# Reading a nanobody interface with a bacterial DUF3349 protein

The starting design is a 124-residue nanobody that sets all three binding loops (CDRs) against a mostly helical face of its target, a bacterial DUF3349 domain-containing protein. The structures and binding outcomes here are all computer predictions, not measurements.

Target sequence: MGKNLSPKDSELYNRIDEVLHYIWDPIRVSGVPMARDEYHSYLPQVFSLVKEDASPDQIANYLIDVVTNKIGLSESMDHALEVVNVLQDWKRVLGEKYDNL

Starting nanobody: QVQLVESGGGMVQPGGSLRLSCAASGFTFRFYPMAWVRRAPGKGPEWVSTILGIGDFTYYADSVKGRFTISRDNAKNTLYLQMNSLKPEDTALYYCARSKGVTFSSSIERFAYWGQGTQVTVSS

Folding the sequences together gives this model.
């Protein structure tokens, strides 16, 4: 019942972690080793929404809610949707990878 | 609209077990983190446990860790709480709860939708 993910889901989780840190990165801590876990508290819900096929708008609205209500900054829908496109591309790519095995 | 209906409460002796259920409707269940919250007599609400949409991520209050197991069945739109090794201090009205959006939190003020609650009484 915990975080014991399949190989496909574990790889998706790791790719989403990378997207949050290097691409979303609303407080600009990418490449700072001491801050590598900065977004880990949001990672499980982003992963859940992506895996359960929530719409791009719903995922983007979650990212905006985190930036505005947890972090205290502003975030544009355009930027959030760019991040969501990358998240959903990873799901598609990994789905194809594991379907060919 | 959003409806949450708890069941499965009852009276049990210390050390006993109960399984609570919550039937959900009016929203796309699999997207939402779901929580159990309890209110003991004379006390305010206390967060007990949360589970994310895919069910692989679970979170527990320290007071119940190792004794309670949260789970969900997204095909049946149902949330569960397996309570083992029950103690008198677990006596409370147990609520199924959901936040306003898909945001995950253990803070009571973030929950917007609640069921009627199901009573759990642990006494010798």
């Amino acid at each position: 019942m915990g975080k014991n993910l399949s190989p496909k889901d574990s790889e998706l989780y790791n790719r989403i972690d990378e997207v949050l840190h290097y691409i979303w990165d609303p407080i600009r801590v990418s490449g700072v080793p001491m801050a590598r876990d900065e977004y880990h508290s949001y990672l499980p819900q982003v992963f859940s929404l992506v895996k359960e096929d929530a719409s791009p708008d719903q995922i983007a609205n979650y990212l905006i809610d985190v930036v505005t209500n947890k972090i205290g900054l502003s975030e544009s829908m355009d930027h959030a949707l760019e991040v969501v496109n990358v998240l959903q591309d990873w799901k598609r790519v990994l789905g194809e990878k594991y379907d060919n095995l | 609209q959003v409806q949450l209906v708890e069941s499965g409460g009852g009276m049990v002796q210390p050390g006993g077990s109960l399984r609570l259920s919550c039937a959900a409707s009016g929203f796309t269940f699999r997207f939402y983190p779901m929580a159990w919250v309890r209110r003991a007599p004379g006390k305010g609400p206390e967060w007990v446990s949360t589970i994310l949409g895919i069910g692989d991520f679970t979170y527990y209050a320290d007071s119940v860790k190792g004794r309670f197991t949260i789970s969900r069945d997204n095909a049946k739109n149902t949330l569960y709480l397996q309570m083992n090794s029950l103690k008198p201090e677990d006596t409370a009205l147990y609520y199924c709860a959901r936040s306003k959006g898909v945001t995950f939190s253990s803070s009571i003020e973030r929950f917007a939708y609640w069921g009627q609650g199901t009573q759990v009484t642990v006494s010798s």

Residues are numbered sequentially along each chain, not by an antibody scheme. CDR1 lies around target Glu52, CDR2 covers the target helix bearing Pro44, Phe47 and Ser48, and CDR3 reaches target Gln45, Tyr62 and Asp65. Each design is compared with the working design, the best one so far.

## Design 1: phenylalanine 57 to proline

Problem: In CDR2, binder Phe57 rests against target Lys3, Tyr13, Pro44 and Phe47. What does proline do here?

Solution: Predicted affinity falls. No reliable pose emerges, but proline probably gives up the aromatic packing and may distort the backbone.

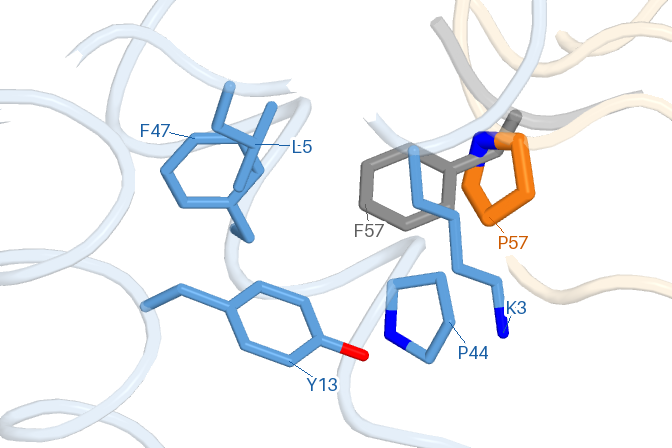
Phenylalanine 57 to proline, overlaid on the earlier pose, with the old side chain gray, the new one orange and target residues including Tyr13 and Phe47 blue. These views use one predicted model apiece and draw its polar contacts as dashes; only those that persist from model to model count as bonds in the text.

## Design 2: isoleucine 54 to leucine

Problem: Binder Ile54, in CDR2, touches target Phe47, Ser48, Lys51 and Glu52, and its backbone hydrogen-bonds to Ser48. How does its isomer compare?

Solution: Leucine ranks worse, and its contacts are uncertain. The two are equal in size, so shape may matter: isoleucine branches at the beta carbon, beside the backbone, and leucine farther out.

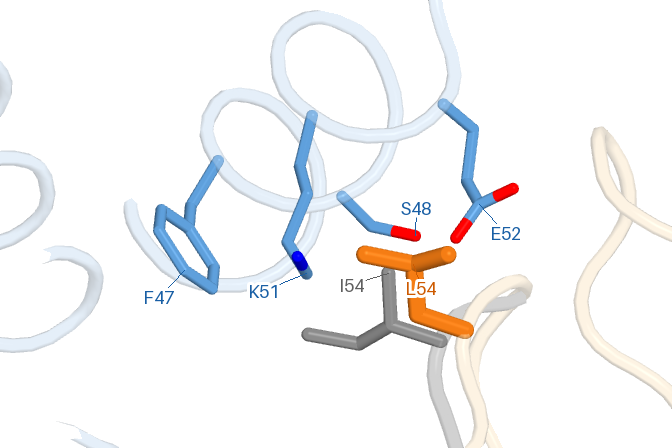
Isoleucine 54 to leucine on the earlier pose, near target Phe47 and Ser48.

## Design 3: leucine 52 to tyrosine

Problem: Binder Leu52, in CDR2, sits against target Pro44. What happens with tyrosine?

Solution: The modelled interaction gets weaker. The binder cannot be placed with confidence, though the larger ring may crowd the target helix.

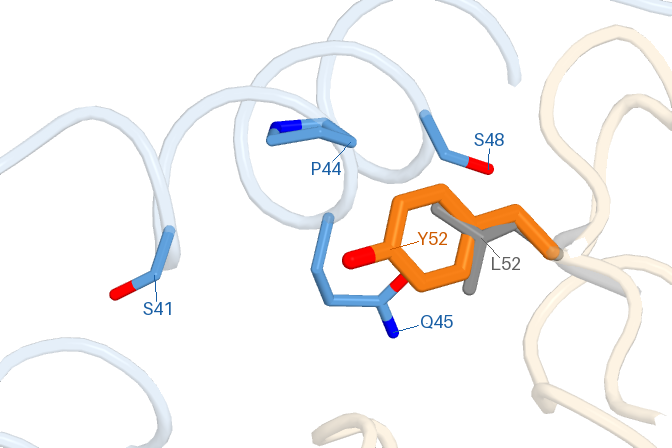
Leucine 52 to tyrosine on the earlier pose, near target Pro44 and Gln45.

## Design 4: isoleucine 54 to tryptophan, aspartate 56 to leucine

Problem: Binder Ile54 lies against target Phe47 and Lys51, while its CDR2 neighbor Asp56 grazes the target's N-terminal residues. How do tryptophan and leucine fare together?

Solution: The pair is computed to be unfavorable and yields no dependable structure. Tryptophan may be too bulky, but the two effects cannot be separated.

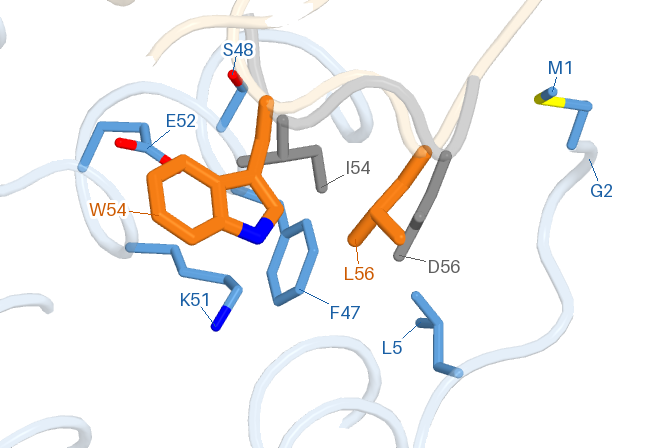
Isoleucine 54 to tryptophan and aspartate 56 to leucine on the earlier pose, near target Leu5 and Phe47.

## Design 5: arginine 30 to asparagine

Problem: In CDR1, binder Arg30 leans on target Glu52, forming a salt bridge with it and a hydrogen bond to its backbone. What follows with asparagine?

Solution: This design ranks worse. Its geometry is unresolved, but a short, neutral side chain cannot form the salt bridge and may not reach the target backbone.

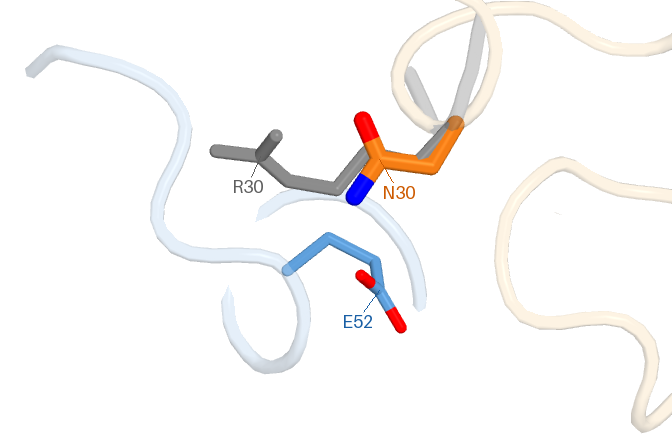
Arginine 30 to asparagine on the earlier pose, near target Glu52.

## Design 6: phenylalanine 31 to leucine

Problem: Binder Phe31, in CDR1, covers target Glu52, Asp53, Ala54 and Gln58. How does leucine compare?

Solution: Predicted affinity falls. Without a trustworthy pose, reduced coverage of this patch is only a plausible explanation.

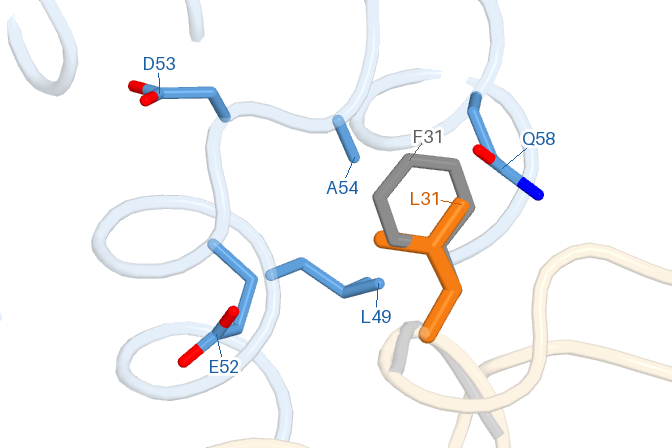
Phenylalanine 31 to leucine on the earlier pose, near target Glu52 and Ala54.

## Design 7: valine 102 to isoleucine

Problem: In CDR3, binder Val102 contacts target Leu49 and Tyr62, and its backbone hydrogen-bonds to target Gln45. What does one more carbon do?

Solution: The change is computed to be unfavorable. The new contacts are too uncertain to explain why.

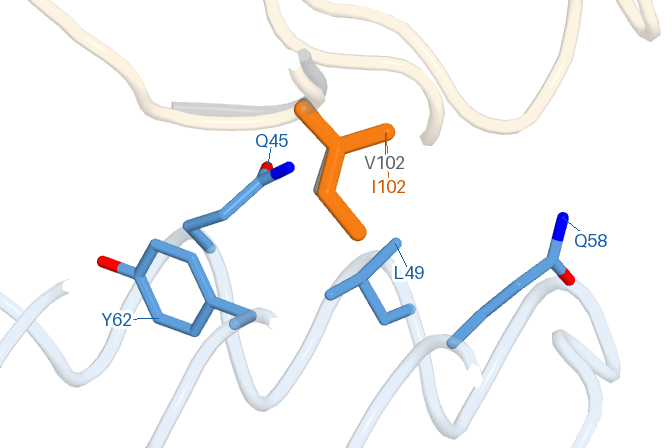
Valine 102 to isoleucine, with target Leu49 and Tyr62.

## Design 8: valine 102 to tyrosine

Problem: Binder Val102 still sits against target Leu49 and Tyr62. What if it becomes tyrosine?

Solution: Predicted affinity rises, and this becomes the working design. Tyr102 keeps valine's contacts and also reaches target Gln58, packing against it and forming a hydrogen bond. Elsewhere, binder Phe104 meets target Gln45, while binder Phe57 loses touch with target Lys3. A ring tipped with a hydroxyl probably suits this hydrophobic patch with a polar edge.

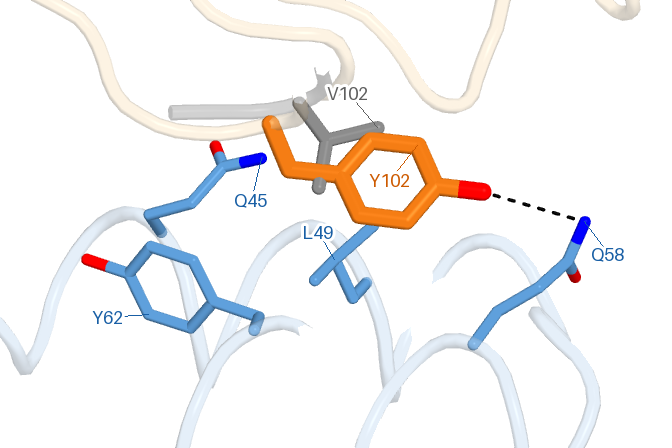
Valine 102 to tyrosine, with target Leu49, Gln58 and Tyr62.

## Design 9: tyrosine 59 to isoleucine

Problem: Binder Tyr59, in CDR2, only brushes target Pro44. How does isoleucine fare?

Solution: The design ranks far worse and has no reliable pose. So slight a contact does not explain the result; the ring may help support CDR2 itself.

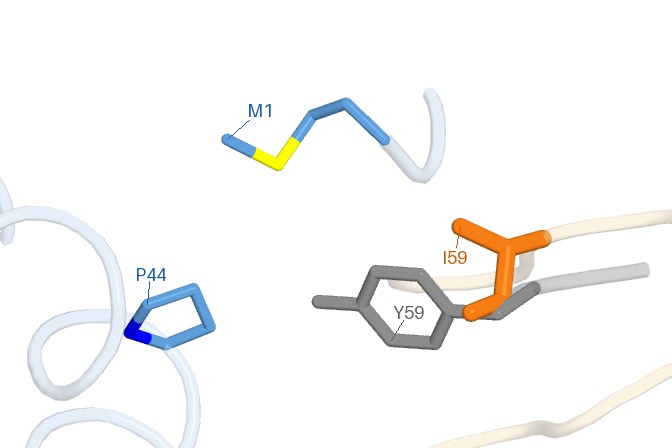
Tyrosine 59 to isoleucine, with target Met1 and Pro44.

## Design 10: phenylalanine 31 to leucine, isoleucine 54 to valine

Problem: Binder Phe31 covers target Glu52, Asp53, Ala54 and Gln58, now with a backbone hydrogen bond to target Gln45. Binder Ile54 touches target Phe47, Ser48 and Lys51. What happens when both shrink?

Solution: The modelled interaction gets stronger, and both changes join Tyr102 in the working design. Leu31 retains only the contacts with target Glu52 and Ala54. Val54 keeps isoleucine's contacts, including the backbone bond to target Ser48, and adds target Glu52. Binder Arg30 loses its salt bridge.

These contacts do not readily explain the gain. Leu31 alone ranks worse in design 6, but that design lacks Tyr102 and Val54 is not tested alone, so the credit belongs to the pair.

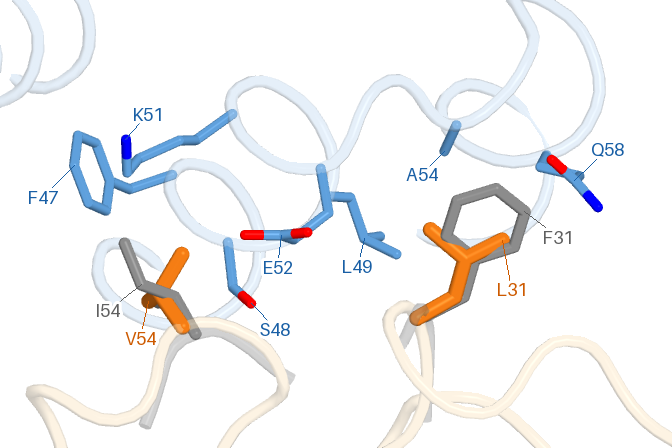
Phenylalanine 31 to leucine and isoleucine 54 to valine, with target Phe47, Glu52 and Ala54.

## Design 11: phenylalanine 57 to proline

Problem: Binder Phe57 again touches target Lys3, Tyr13, Pro44 and Phe47. How does proline fare in the current working design?

Solution: Predicted affinity falls sharply, and the pose is uncertain. As in design 1, lost packing or a constrained backbone may be responsible.

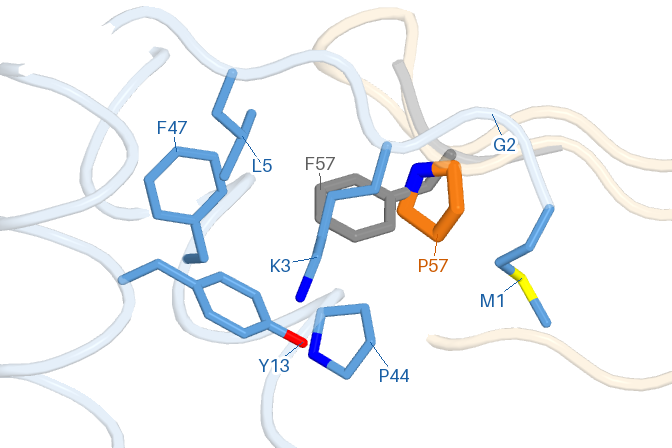
Phenylalanine 57 to proline on the earlier pose, near target Tyr13 and Pro44.

## Design 12: proline 33 to asparagine, valine 54 to glutamine

Problem: Binder Pro33, in CDR1, rests on target Gln45, and binder Val54 meets target Phe47, Ser48, Lys51 and Glu52. What do two amide side chains do?

Solution: Together they are computed to be strongly unfavorable, with no clear placement on the target. Either could put a polar group where nonpolar packing is preferred, and removing proline may loosen CDR1.

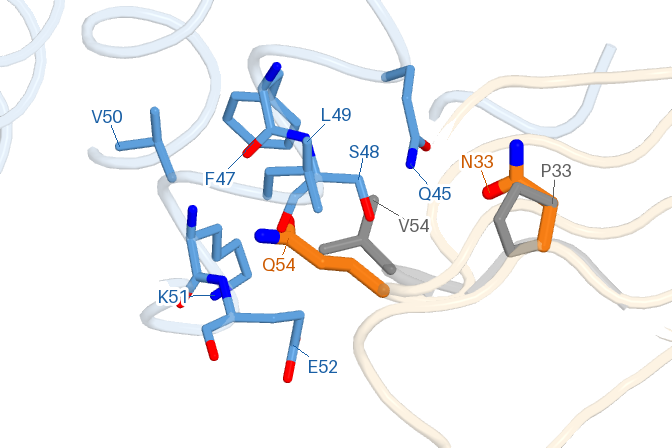
Proline 33 to asparagine and valine 54 to glutamine on the earlier pose, near target Gln45 and Phe47.

## Design 13: phenylalanine 57 to methionine

Problem: Binder Phe57 has two aromatic partners, target Tyr13 and Phe47. How does methionine, also hydrophobic, compare?

Solution: The modelled interaction gets much weaker. The contacts cannot be trusted, but a flexible chain probably substitutes poorly for a flat, rigid ring.

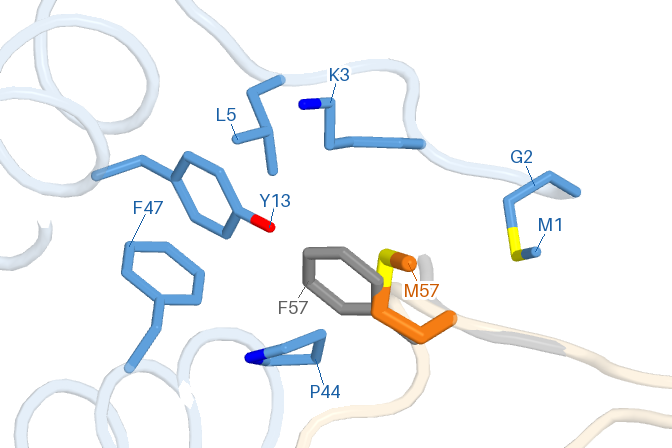
Phenylalanine 57 to methionine on the earlier pose, near target Tyr13 and Phe47.

## Design 14: phenylalanine 57 to leucine, tyrosine 102 to arginine

Problem: Binder Phe57 lies on the target's Tyr13 and Phe47, and binder Tyr102 on its Leu49, Gln58 and Tyr62. What follows with leucine and arginine?

Solution: This design ranks far worse, and its binding geometry is unresolved. Leucine removes a ring and arginine may bring charge onto a largely hydrophobic patch, but neither can be blamed alone.

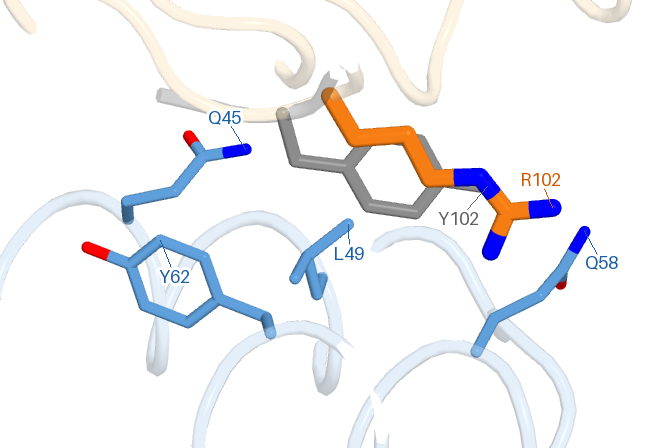
Tyrosine 102 to arginine on the earlier pose, near target Leu49, Gln58 and Tyr62.

## Design 15: arginine 110 to aspartate

Problem: In CDR3, binder Arg110 lies near target Lys70; its starting salt bridge with target Asp65 is absent from the working design. What does reversing the charge do?

Solution: The change is computed to be favorable and enters the working design. Asp110 makes only glancing contact with Lys70, so the gain probably comes from removing repulsion between two positive charges.

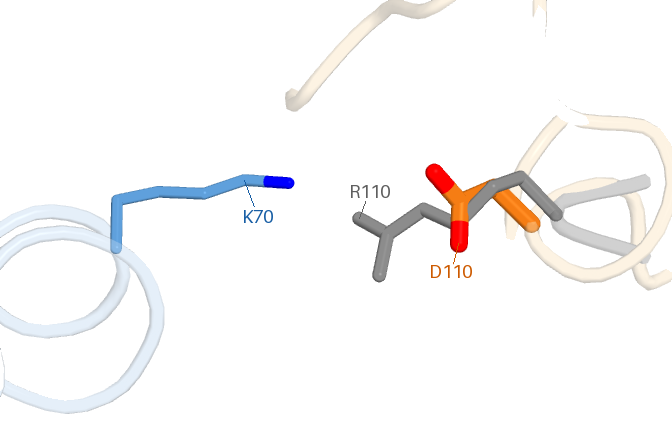
Arginine 110 to aspartate, with target Lys70.

## Design 16: valine 54 to tyrosine

Problem: Binder Val54 touches target Phe47, Ser48, Lys51 and Glu52, with a backbone hydrogen bond to Ser48. How does tyrosine compare?

Solution: Predicted affinity falls steeply. Tyr54 keeps the packing partners and adds a hydrogen bond to target Asp9, but the backbone bond to Ser48 disappears and binder Phe104 leaves target Gln45. The large ring probably shifts the binder, costing more than the new bond returns.

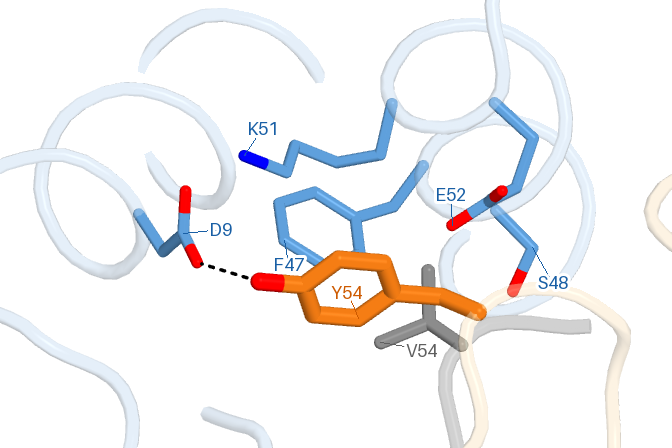
Valine 54 to tyrosine, with target Asp9, Phe47 and Ser48.

## The overall picture

Design 15 is the best of the series and ranks far better than the start, with a confidently predicted interface. It carries phenylalanine 31 to leucine, isoleucine 54 to valine, valine 102 to tyrosine and arginine 110 to aspartate.

Final nanobody: QVQLVESGGGMVQPGGSLRLSCAASGFTFRLYPMAWVRRAPGKGPEWVSTILGVGDFTYYADSVKGRFTISRDNAKNTLYLQMNSLKPEDTALYYCARSKGYTFSSSIEDFAYWGQGTQVTVSS

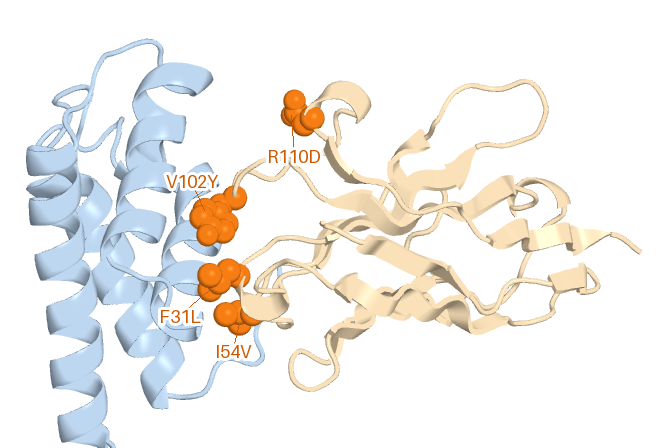
The whole final complex, with the target pale blue, the binder pale orange and side chains that differ from the start as orange spheres.

The predictions favor two aromatic anchors on the binder: Phe57 against target Tyr13, Pro44 and Phe47, and Tyr102 across target Leu49 and Tyr62 with a hydrogen bond to Gln58. At binder position 54 they favor a compact, beta-branched side chain that lets the backbone bond to target Ser48, with Val54 and Leu31 ranking best as a pair. Near target Lys70, they prefer aspartate to arginine at binder position 110.

They also support keeping binder Arg30, Leu52 and Tyr59 and, less certainly, Pro33. The changes they disfavor are added bulk at binder positions 52 and 54 and loss of the ring at 57 or 59, even though Tyr59 hardly meets the target.